Researcher: The target is probable glycine cleavage system H protein 2 from Sulfolobus acidocaldarius.

Target sequence: MVVEANCEIPENLYYYIDGKNTVWVKIEGSDIAVVGITDLAQTMAGKIVKIRIKKKGIKVERGRPVATLESGKWAGPVPAPVSGEVVDSNSEVEKSPVILNRDPYGQGWIAKIKISNQEEVKQLLTGQQAIQKLKEIITSEKLTCKRLQ

Starting minibinder sequence: MKKYEFYEYKNKNGEKIALGFGDDDPLEVLSENFPQFDYELDEDFDSLTIKKGDEYVEFAIVENGYLFIIDNTDSLLAELTALFKKWFEEQQ

Here is the predicted structure of the unmutated complex.
């Protein structure tokens, strides 16, 4: 676990980064991507009041929304980090979106995608490249992370 | 109070817009005033997509009724920005 400006960055994850949209990815088995938002993303969003997640059976394309977050009067996408089919959507997060603010890497997983294009996994960031990129965002945004109670 | 709202802003993906229609139905207002586009409402995802051929602009509809871009092609967004900037000003 790397910590920068109180922002937690797990070292054993893949990351999809599109500007300030930072999505973590945990690969389960050979072909399931578990997807969530980072500690950076939940901090920048503020208190999340609603999330809409693509339902099981829906196909998504890398870079297009797998979910939408709403905070206050504002909404933004959670981009799918890989193309595939949604095989699970976290109903507990839909019922209680503040889980994303409290436990983004654990109970705050959003969707599970059955990967349709394994080459896209190679495009995800990991290791020192991911950590360096996330630290650059923390610095440029002057971010100090905070978890809701 | 203002009836309709139009905002321009810039994020990491370029220039974007947000729309407010007060108590009116966004789909009804947009489709009646801009019939040249196709419209797709996804009620399960709470999104409204404006389409022109292969081009699109997808808005999330949030609980207070505002529309925010969650995905788009650049050419249609530029066209809608120009059209909506003029049209929303005329509604004031």
């Amino acid at each position: 676990m790397v910590v920068e400006a109180n922002c937690e960055i797990p070292e054993n994850l893949y990351y999809y980064i599109d500007g300030k949209n930072t999505v973590w990815v945990k690969i389960e088995g050979s072909d399931i991507a578990v997807v969530g938002i980072t500690d950076l993303a939940q901090t920048m969003a503020g208190k999340i009041v609603k999330i809409r997640i693509k339902k099981k059976g829906i196909k998504v394309e890398r870079g297009r929304p797998v979910a939408t977050l709403e905070s206050g009067k504002w909404a933004g996408p959670v981009p799918a980090p890989v193309s595939g089919e949604v095989v699970d959507s976290n109903s507990e997060v839909e019922k209680s979106p503040v889980i994303l603010n409290r436990d983004p890497y654990g109970q705050g997983w959003i969707a599970k995608i059955k990967i349709s294009n394994q080459e896209e996994v190679k495009q995800l960031l990991t290791g020192q490249q991911a950590i360096q990129k996330l630290k650059e965002i923390i610095t440029s945004e002057k971010l100090t992370c905070k978890r809701l109670q | 109070m203002k009836k309709y709202e139009f905002y321009e802003y810039k994020n990491k993906n370029g220039e974007k817009i947000a729309l407010g229609f007060g108590d009116d139905d966004p789909l009804e207002v947009l489709s009646e005033n801009f019939p040249q586009f196709d419209y797709e409402l996804d009620e399960d995802f709470d999104s409204l997509t404006i389409k022109k051929g292969d081009e699109y602009v997808e808005f999330a509809i949030v609980e207070n009724g505002y529309l925010f871009i969650i995905d788009n092609t650049d050419s249609l967004l530029a066209e809608l920005t120009a059209l909506f900037k003029k049209w929303f000003e005329e509604q004031q």

Modeller: Every structure and every effect on binding discussed here is predicted by computation, not measured.

Researcher: With the starting binder as our reference, what does the loop mutation F45Y do?

Modeller: Predicted binding is greatly reduced. The binder's F45 rests against target R52, I53, K54, P65 and A67. Tyrosine adds only a hydroxyl, yet the mutant cannot be placed reliably on the target. The site may lack the room or the hydrogen-bond partner that this group needs.

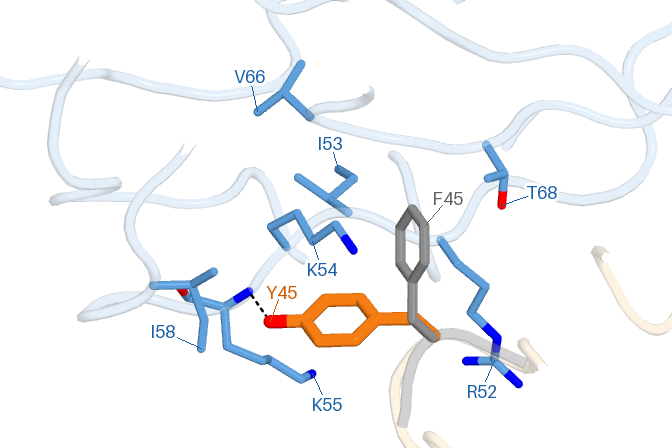
F45Y, with the old side chain in gray, the new one in orange and target residues, including R52, I53 and K54, in blue. Only one of the repeated predictions is pictured each time, with dashes for its possible hydrogen bonds; only those that persist from model to model count as bonds in the text.

Researcher: What about E63D, in another binder loop?

Modeller: It reduces predicted binding. E63 forms a salt bridge with target K50 and a backbone hydrogen bond to target E70, whose negative charge lies close to its own. Aspartate keeps the charge with less reach, which might matter here, but there is no dependable bound structure to check.

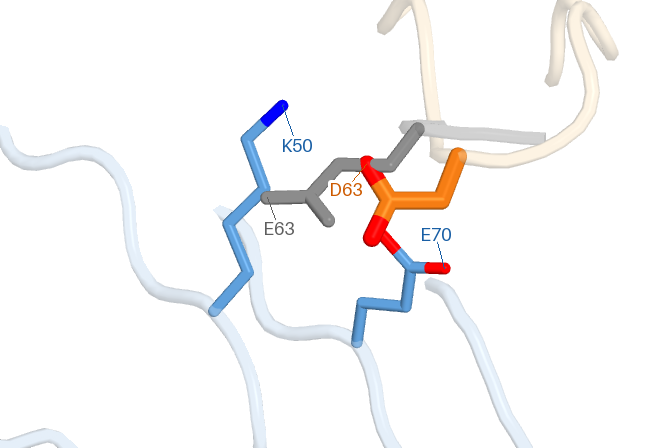
E63D beside target K50 and E70.

Researcher: And D46W, on the binder's fourth strand?

Modeller: Predicted binding is reduced. D46 lies against target R52 and pairs with its charge. Tryptophan removes that charge and adds a bulky ring system. The mutant's placement is uncertain, so these effects cannot be separated.

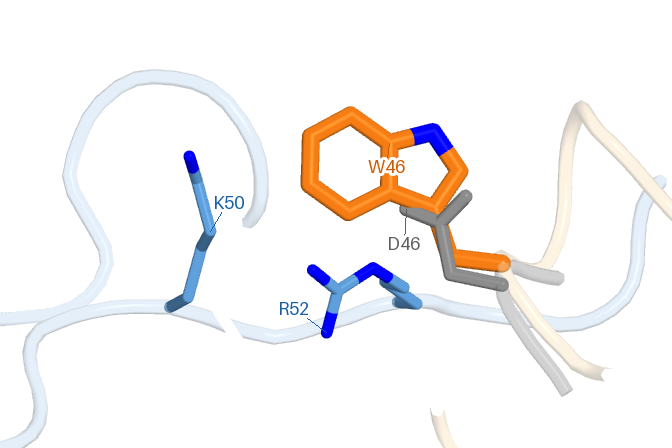
D46W with target K50 and R52.

Researcher: How does the loop mutation K12Y fare?

Modeller: Predicted binding is improved, and this mutant becomes the reference. Lysine touches target G19 and N21, whereas tyrosine touches K20 and N21. A neutral ring plausibly suits the surroundings of target K20 better than another positive charge. Elsewhere, binder D42 gains a salt bridge to target K54, which may contribute.

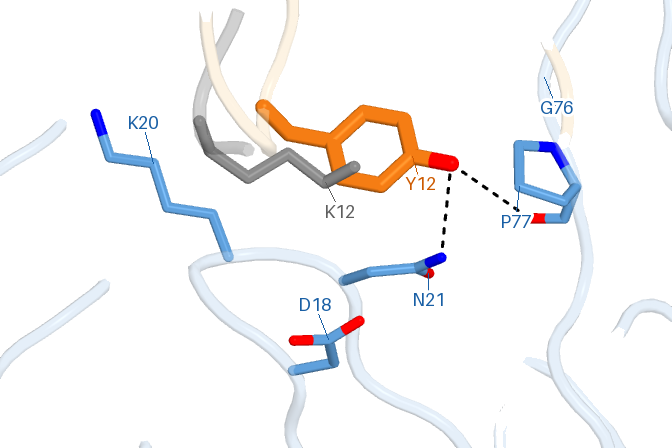
K12Y near target K20, N21 and P77, with the old binder laid onto the new pose.

Researcher: With Y12 in place, what does F45Q do?

Modeller: It sharply reduces predicted binding. In the reference, F45 spans two target segments, R52 to K54 and P65 to A67. No convincing complex emerges with glutamine, whose flexible, polar side chain is probably a poor substitute for that flat, nonpolar surface.

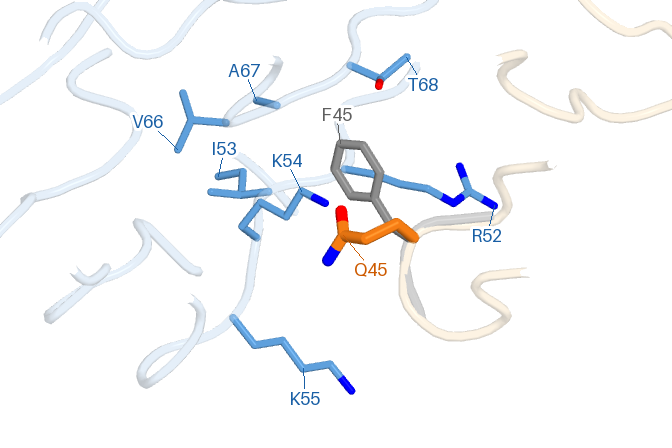
F45Q laid onto the earlier design's pose, near target R52, K54, V66 and A67.

Researcher: What happens with I70V, on the binder's sixth strand?

Modeller: There is a large reduction in predicted binding. I70 fits against target P65, G76 and P77. Valine is also branched and nonpolar but has one carbon fewer, and the mutant has no well-defined binding position. That suggests the patch needs to be filled closely.

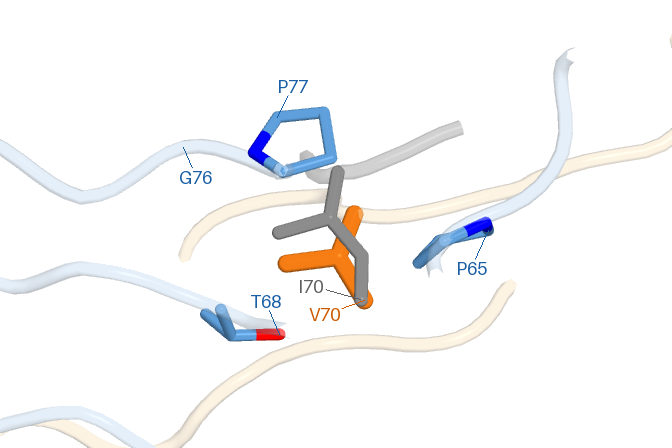
I70V with target P65, G76 and P77.

Researcher: How about the double mutant Y9M/F45M?

Modeller: Its predicted binding is reduced. Binder position 9, on the first strand, makes no consistent target contact before or after. M45 still reaches target R52, I53 and K54 but loses P65, V66 and A67. Binder D46 gains a salt bridge to target K50, while binder D42 and D44 lose their contacts with target K54 and K55. Thinner packing at 45 is a likely cause, though neither mutation is tested alone.

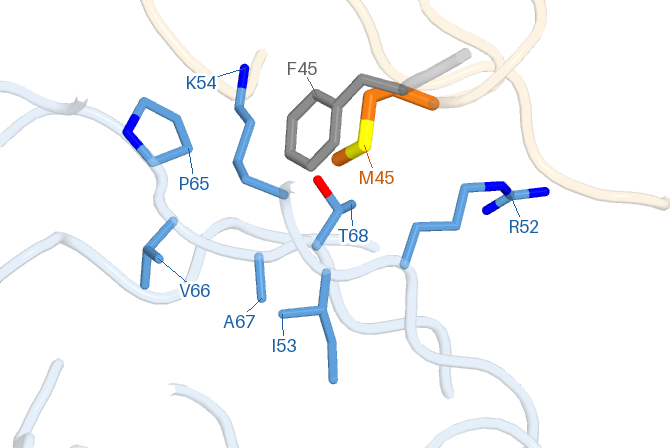
F45M among target R52, I53, K54, P65 and A67.

Researcher: What does F68M do on the sixth strand?

Modeller: Predicted binding is essentially unchanged, and the reference keeps F68. Phenylalanine covers target K73, W74 and A75, while methionine meets only A75. The ring's additional contacts therefore seem to contribute little overall.

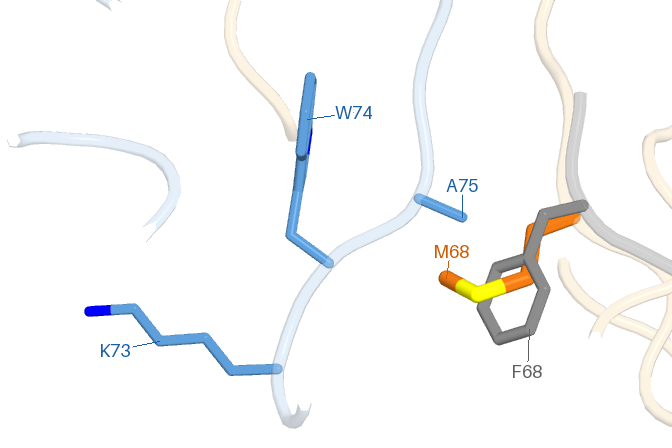
F68M beside target K73, W74 and A75.

Researcher: And I70M, along the same strand?

Modeller: Predicted binding is greatly reduced, with no trustworthy arrangement of the complex. Methionine is nonpolar, but longer than isoleucine and unbranched. Together with I70V, this suggests that the surface at target P65, G76 and P77 selects for shape as well as hydrophobicity.

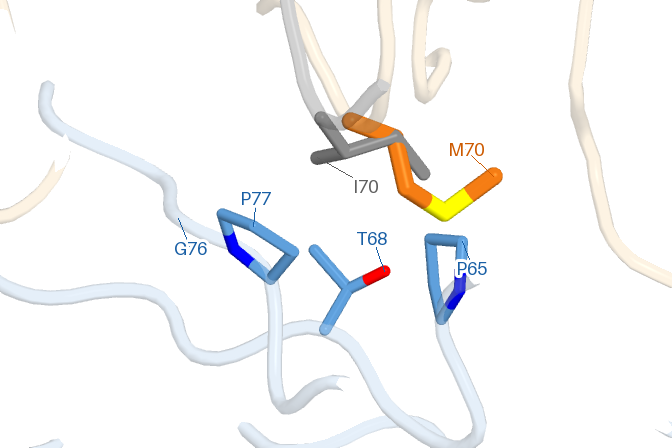
I70M with target P65, T68, G76 and P77.

Researcher: What comes of F45W/E58M?

Modeller: The pair strongly reduces predicted binding and leaves the binder's placement unresolved. E58, on the binder's fifth strand, only grazes target R64 and P65 in this reference, whereas F45 is closely packed. An oversized tryptophan would fit the other results at 45, but E58M may share the blame.

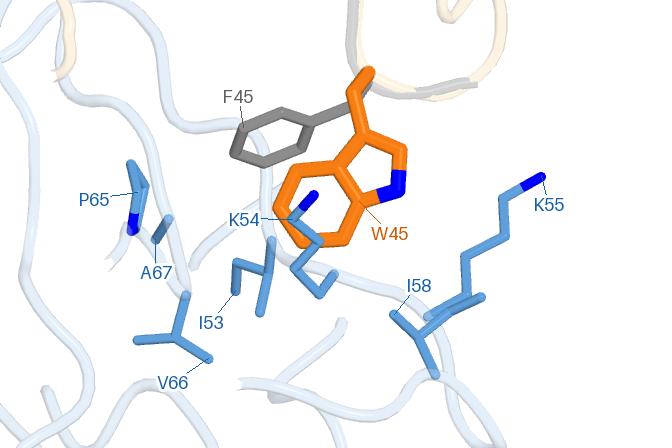
F45W laid onto the earlier design's pose, near target I53, K54, P65 and A67.

Researcher: What comes of D46L/F68S?

Modeller: This pair improves predicted binding, so both mutations join K12Y in the reference. L46 gives up the salt bridge to target R52 but still lies against that residue. S68 stays in contact with target A75 and hydrogen-bonds to its backbone. Target K73 and W74, formerly covered by F68, find other binder partners: Y7 hydrogen-bonds to K73, Y66 leans on K73, and A18 meets W74.

The smaller serine may let those neighbours approach, offsetting the contacts that binder D42 and D44 lose with target K54 and K55. Still, neither mutation can take the credit alone.

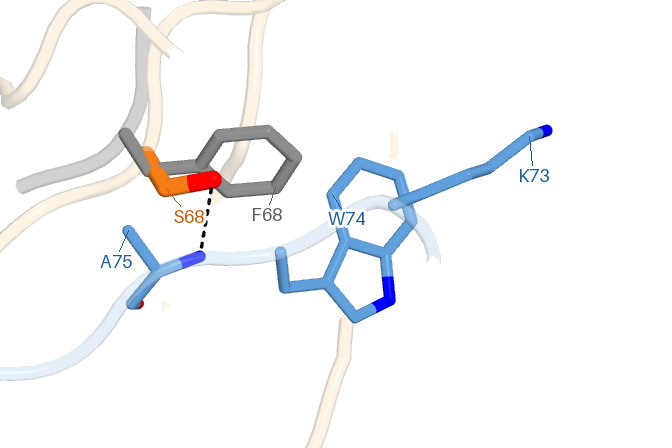
F68S beside target K73, W74 and A75.

Researcher: On that background, how does E63Q/D71Y behave?

Modeller: Predicted binding is much reduced, and no reliable complex is obtained. Glutamine at binder 63 should ease the repulsion from target E70, but tyrosine at 71, on the sixth strand, replaces an aspartate that forms a salt bridge with target R64 and touches P65. Losing that pairing could be the larger effect, though this mutant cannot establish it.

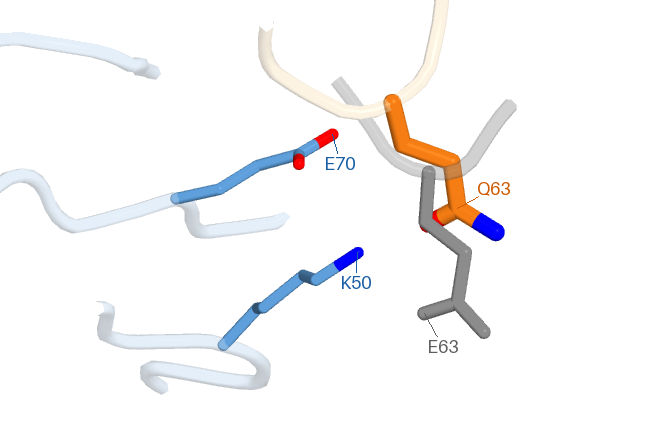
E63Q with target K50 and E70.

Researcher: What about N11F, on the binder's first strand?

Modeller: Predicted binding is improved, and N11F is carried into the reference. Asparagine only brushes target A75. Phenylalanine settles against target A45, S71, W74, A75 and G76, with a backbone hydrogen bond to K20. The ring appears to fill an underused, largely nonpolar site. Binder Y12 also gains contact with target L69, while binder Y66 loses contact with target W74.

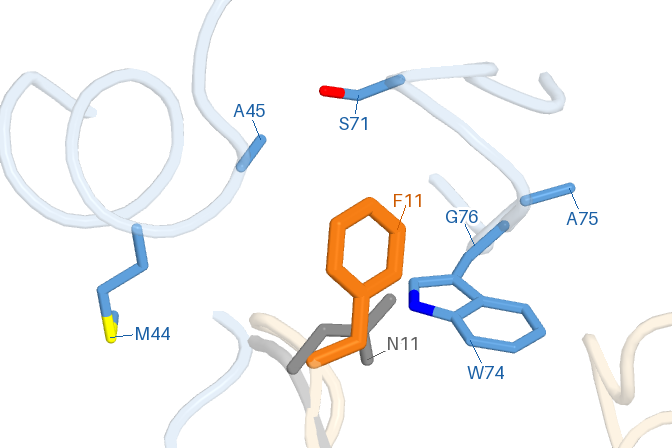
N11F among target A45, S71, W74, A75 and G76.

Researcher: And I61W, on the fifth strand?

Modeller: It greatly reduces predicted binding. I61 makes only marginal contact with target R52 and E70 in the reference, and the mutant cannot be positioned with confidence. The contacts do not explain so large an effect.

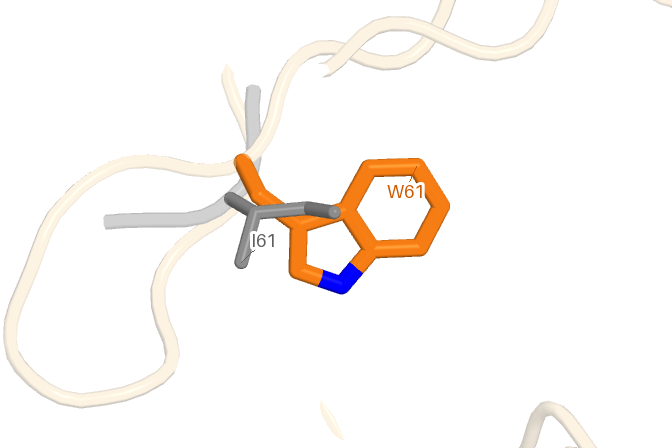
I61W, with no target residue close enough to be drawn.

Researcher: What does D71A do by itself?

Modeller: Predicted binding is greatly reduced. Alanine loses the salt bridge to target R64 and the packing against R64 and P65. The binder shifts, and its Y7 leaves target K73 and W74. New contacts from binder Y12 to target W74 and binder F45 to target T68 do not make up for this. D71 seems to help hold the whole binder in register.

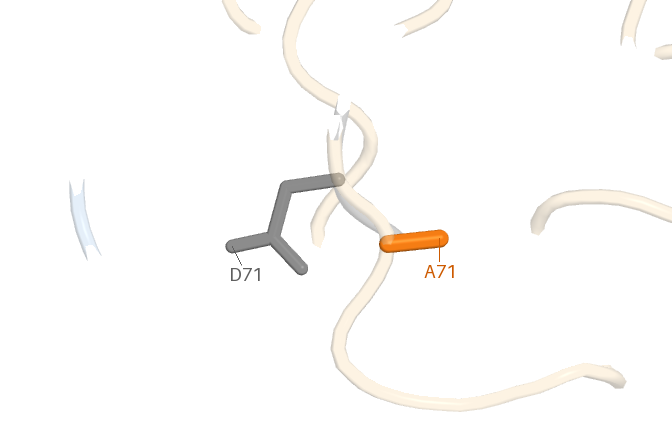
D71A, with the old binder laid onto the new pose and no target residue near enough to be drawn.

Researcher: How does N13Y fare, in the loop after the first strand?

Modeller: Predicted binding is reduced. N13 touches target N21 and P77. Tyrosine instead lies against G76 and P77 and hydrogen-bonds to the backbone of A75. Meanwhile binder F11 loses its backbone hydrogen bond to target K20, and binder Y12 loses its hydrogen bond and packing with target G76. The new ring may compete with its neighbours for the same surface.

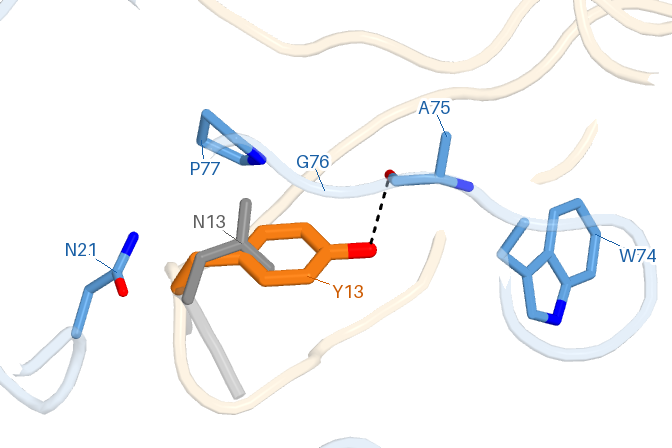
N13Y near target N21, A75, G76 and P77.

Researcher: What does E63D do in the present reference?

Modeller: Here predicted binding is about the same, so E63 stays. Both residues make the backbone hydrogen bond to target E70 and sit near its like charge. Aspartate adds packing and a salt bridge with target K50, to no clear benefit. The same mutation reduces predicted binding in the starting design, so its effect apparently depends on the rest of the interface.

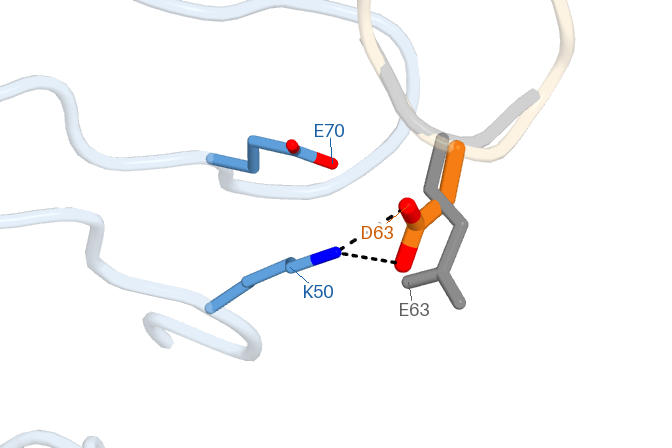
E63D with target K50 and E70.

Researcher: And Y56Q, on the fifth strand?

Modeller: It leaves predicted binding practically unchanged, and Y56 is kept. Tyrosine rests against target R64, which glutamine hardly reaches, and binder E58 also loses its salt bridge to R64. These contacts seem much more dispensable than those D71 makes with the same arginine.

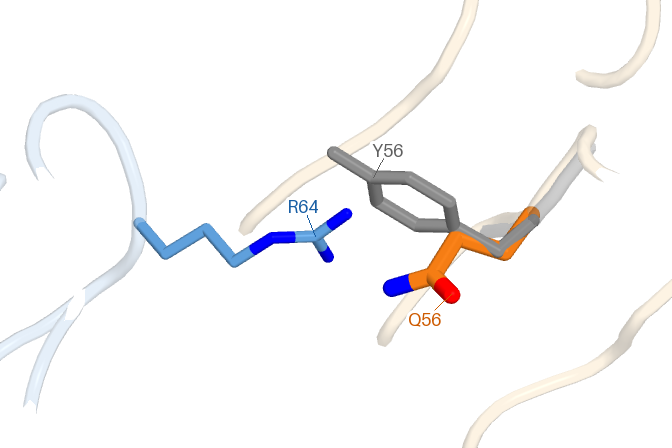
Y56Q beside target R64.

Researcher: Which design ranks best overall?

Modeller: The N11F/K12Y/D46L/F68S mutant does. Its predicted binding is greatly improved over the start, and its interface is modelled with confidence.

Its sequence: MKKYEFYEYKFYNGEKIALGFGDDDPLEVLSENFPQFDYELDEDFLSLTIKKGDEYVEFAIVENGYLSIIDNTDSLLAELTALFKKWFEEQQ

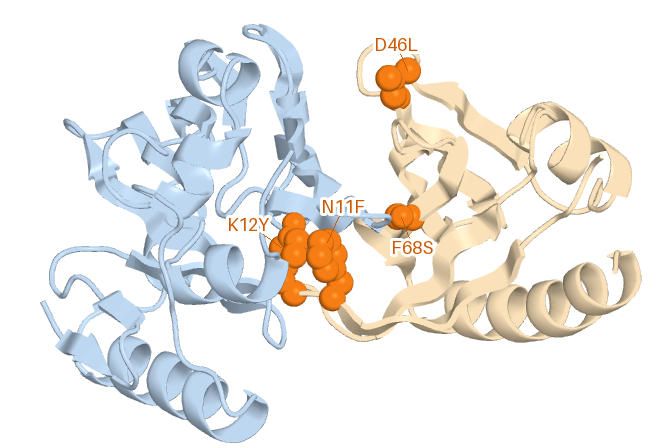
The whole final complex, with the target in pale blue, the binder in pale orange and the side chains changed by N11F/K12Y/D46L/F68S as orange spheres.

Researcher: What does this target want from a binder?

Modeller: The predictions favor closely fitted nonpolar side chains and a well-placed acid. Binder position 45 prefers phenylalanine against target R52, K54 and P65 to A67. Position 70 prefers isoleucine against target P65, G76 and P77, and position 71 aspartate, paired with target R64. Aromatic rings are favored at binder 11 and 12: in the best design, F11 sits by target A45 and W74, while Y12 reaches M44 and L69 and hydrogen-bonds to the backbone of G76 and P77. Leucine at 46 and a small, polar serine at 68 are favored as a pair.

The predictions argue against even conservative changes at binder 45 and 70, removing the acid at 71, tryptophan at 46 or 61, and another ring at 13. Position 56 is more forgiving, as is 63 toward aspartate in the best design. Salt bridges need judging individually, since several come and go here without a matching change in predicted binding.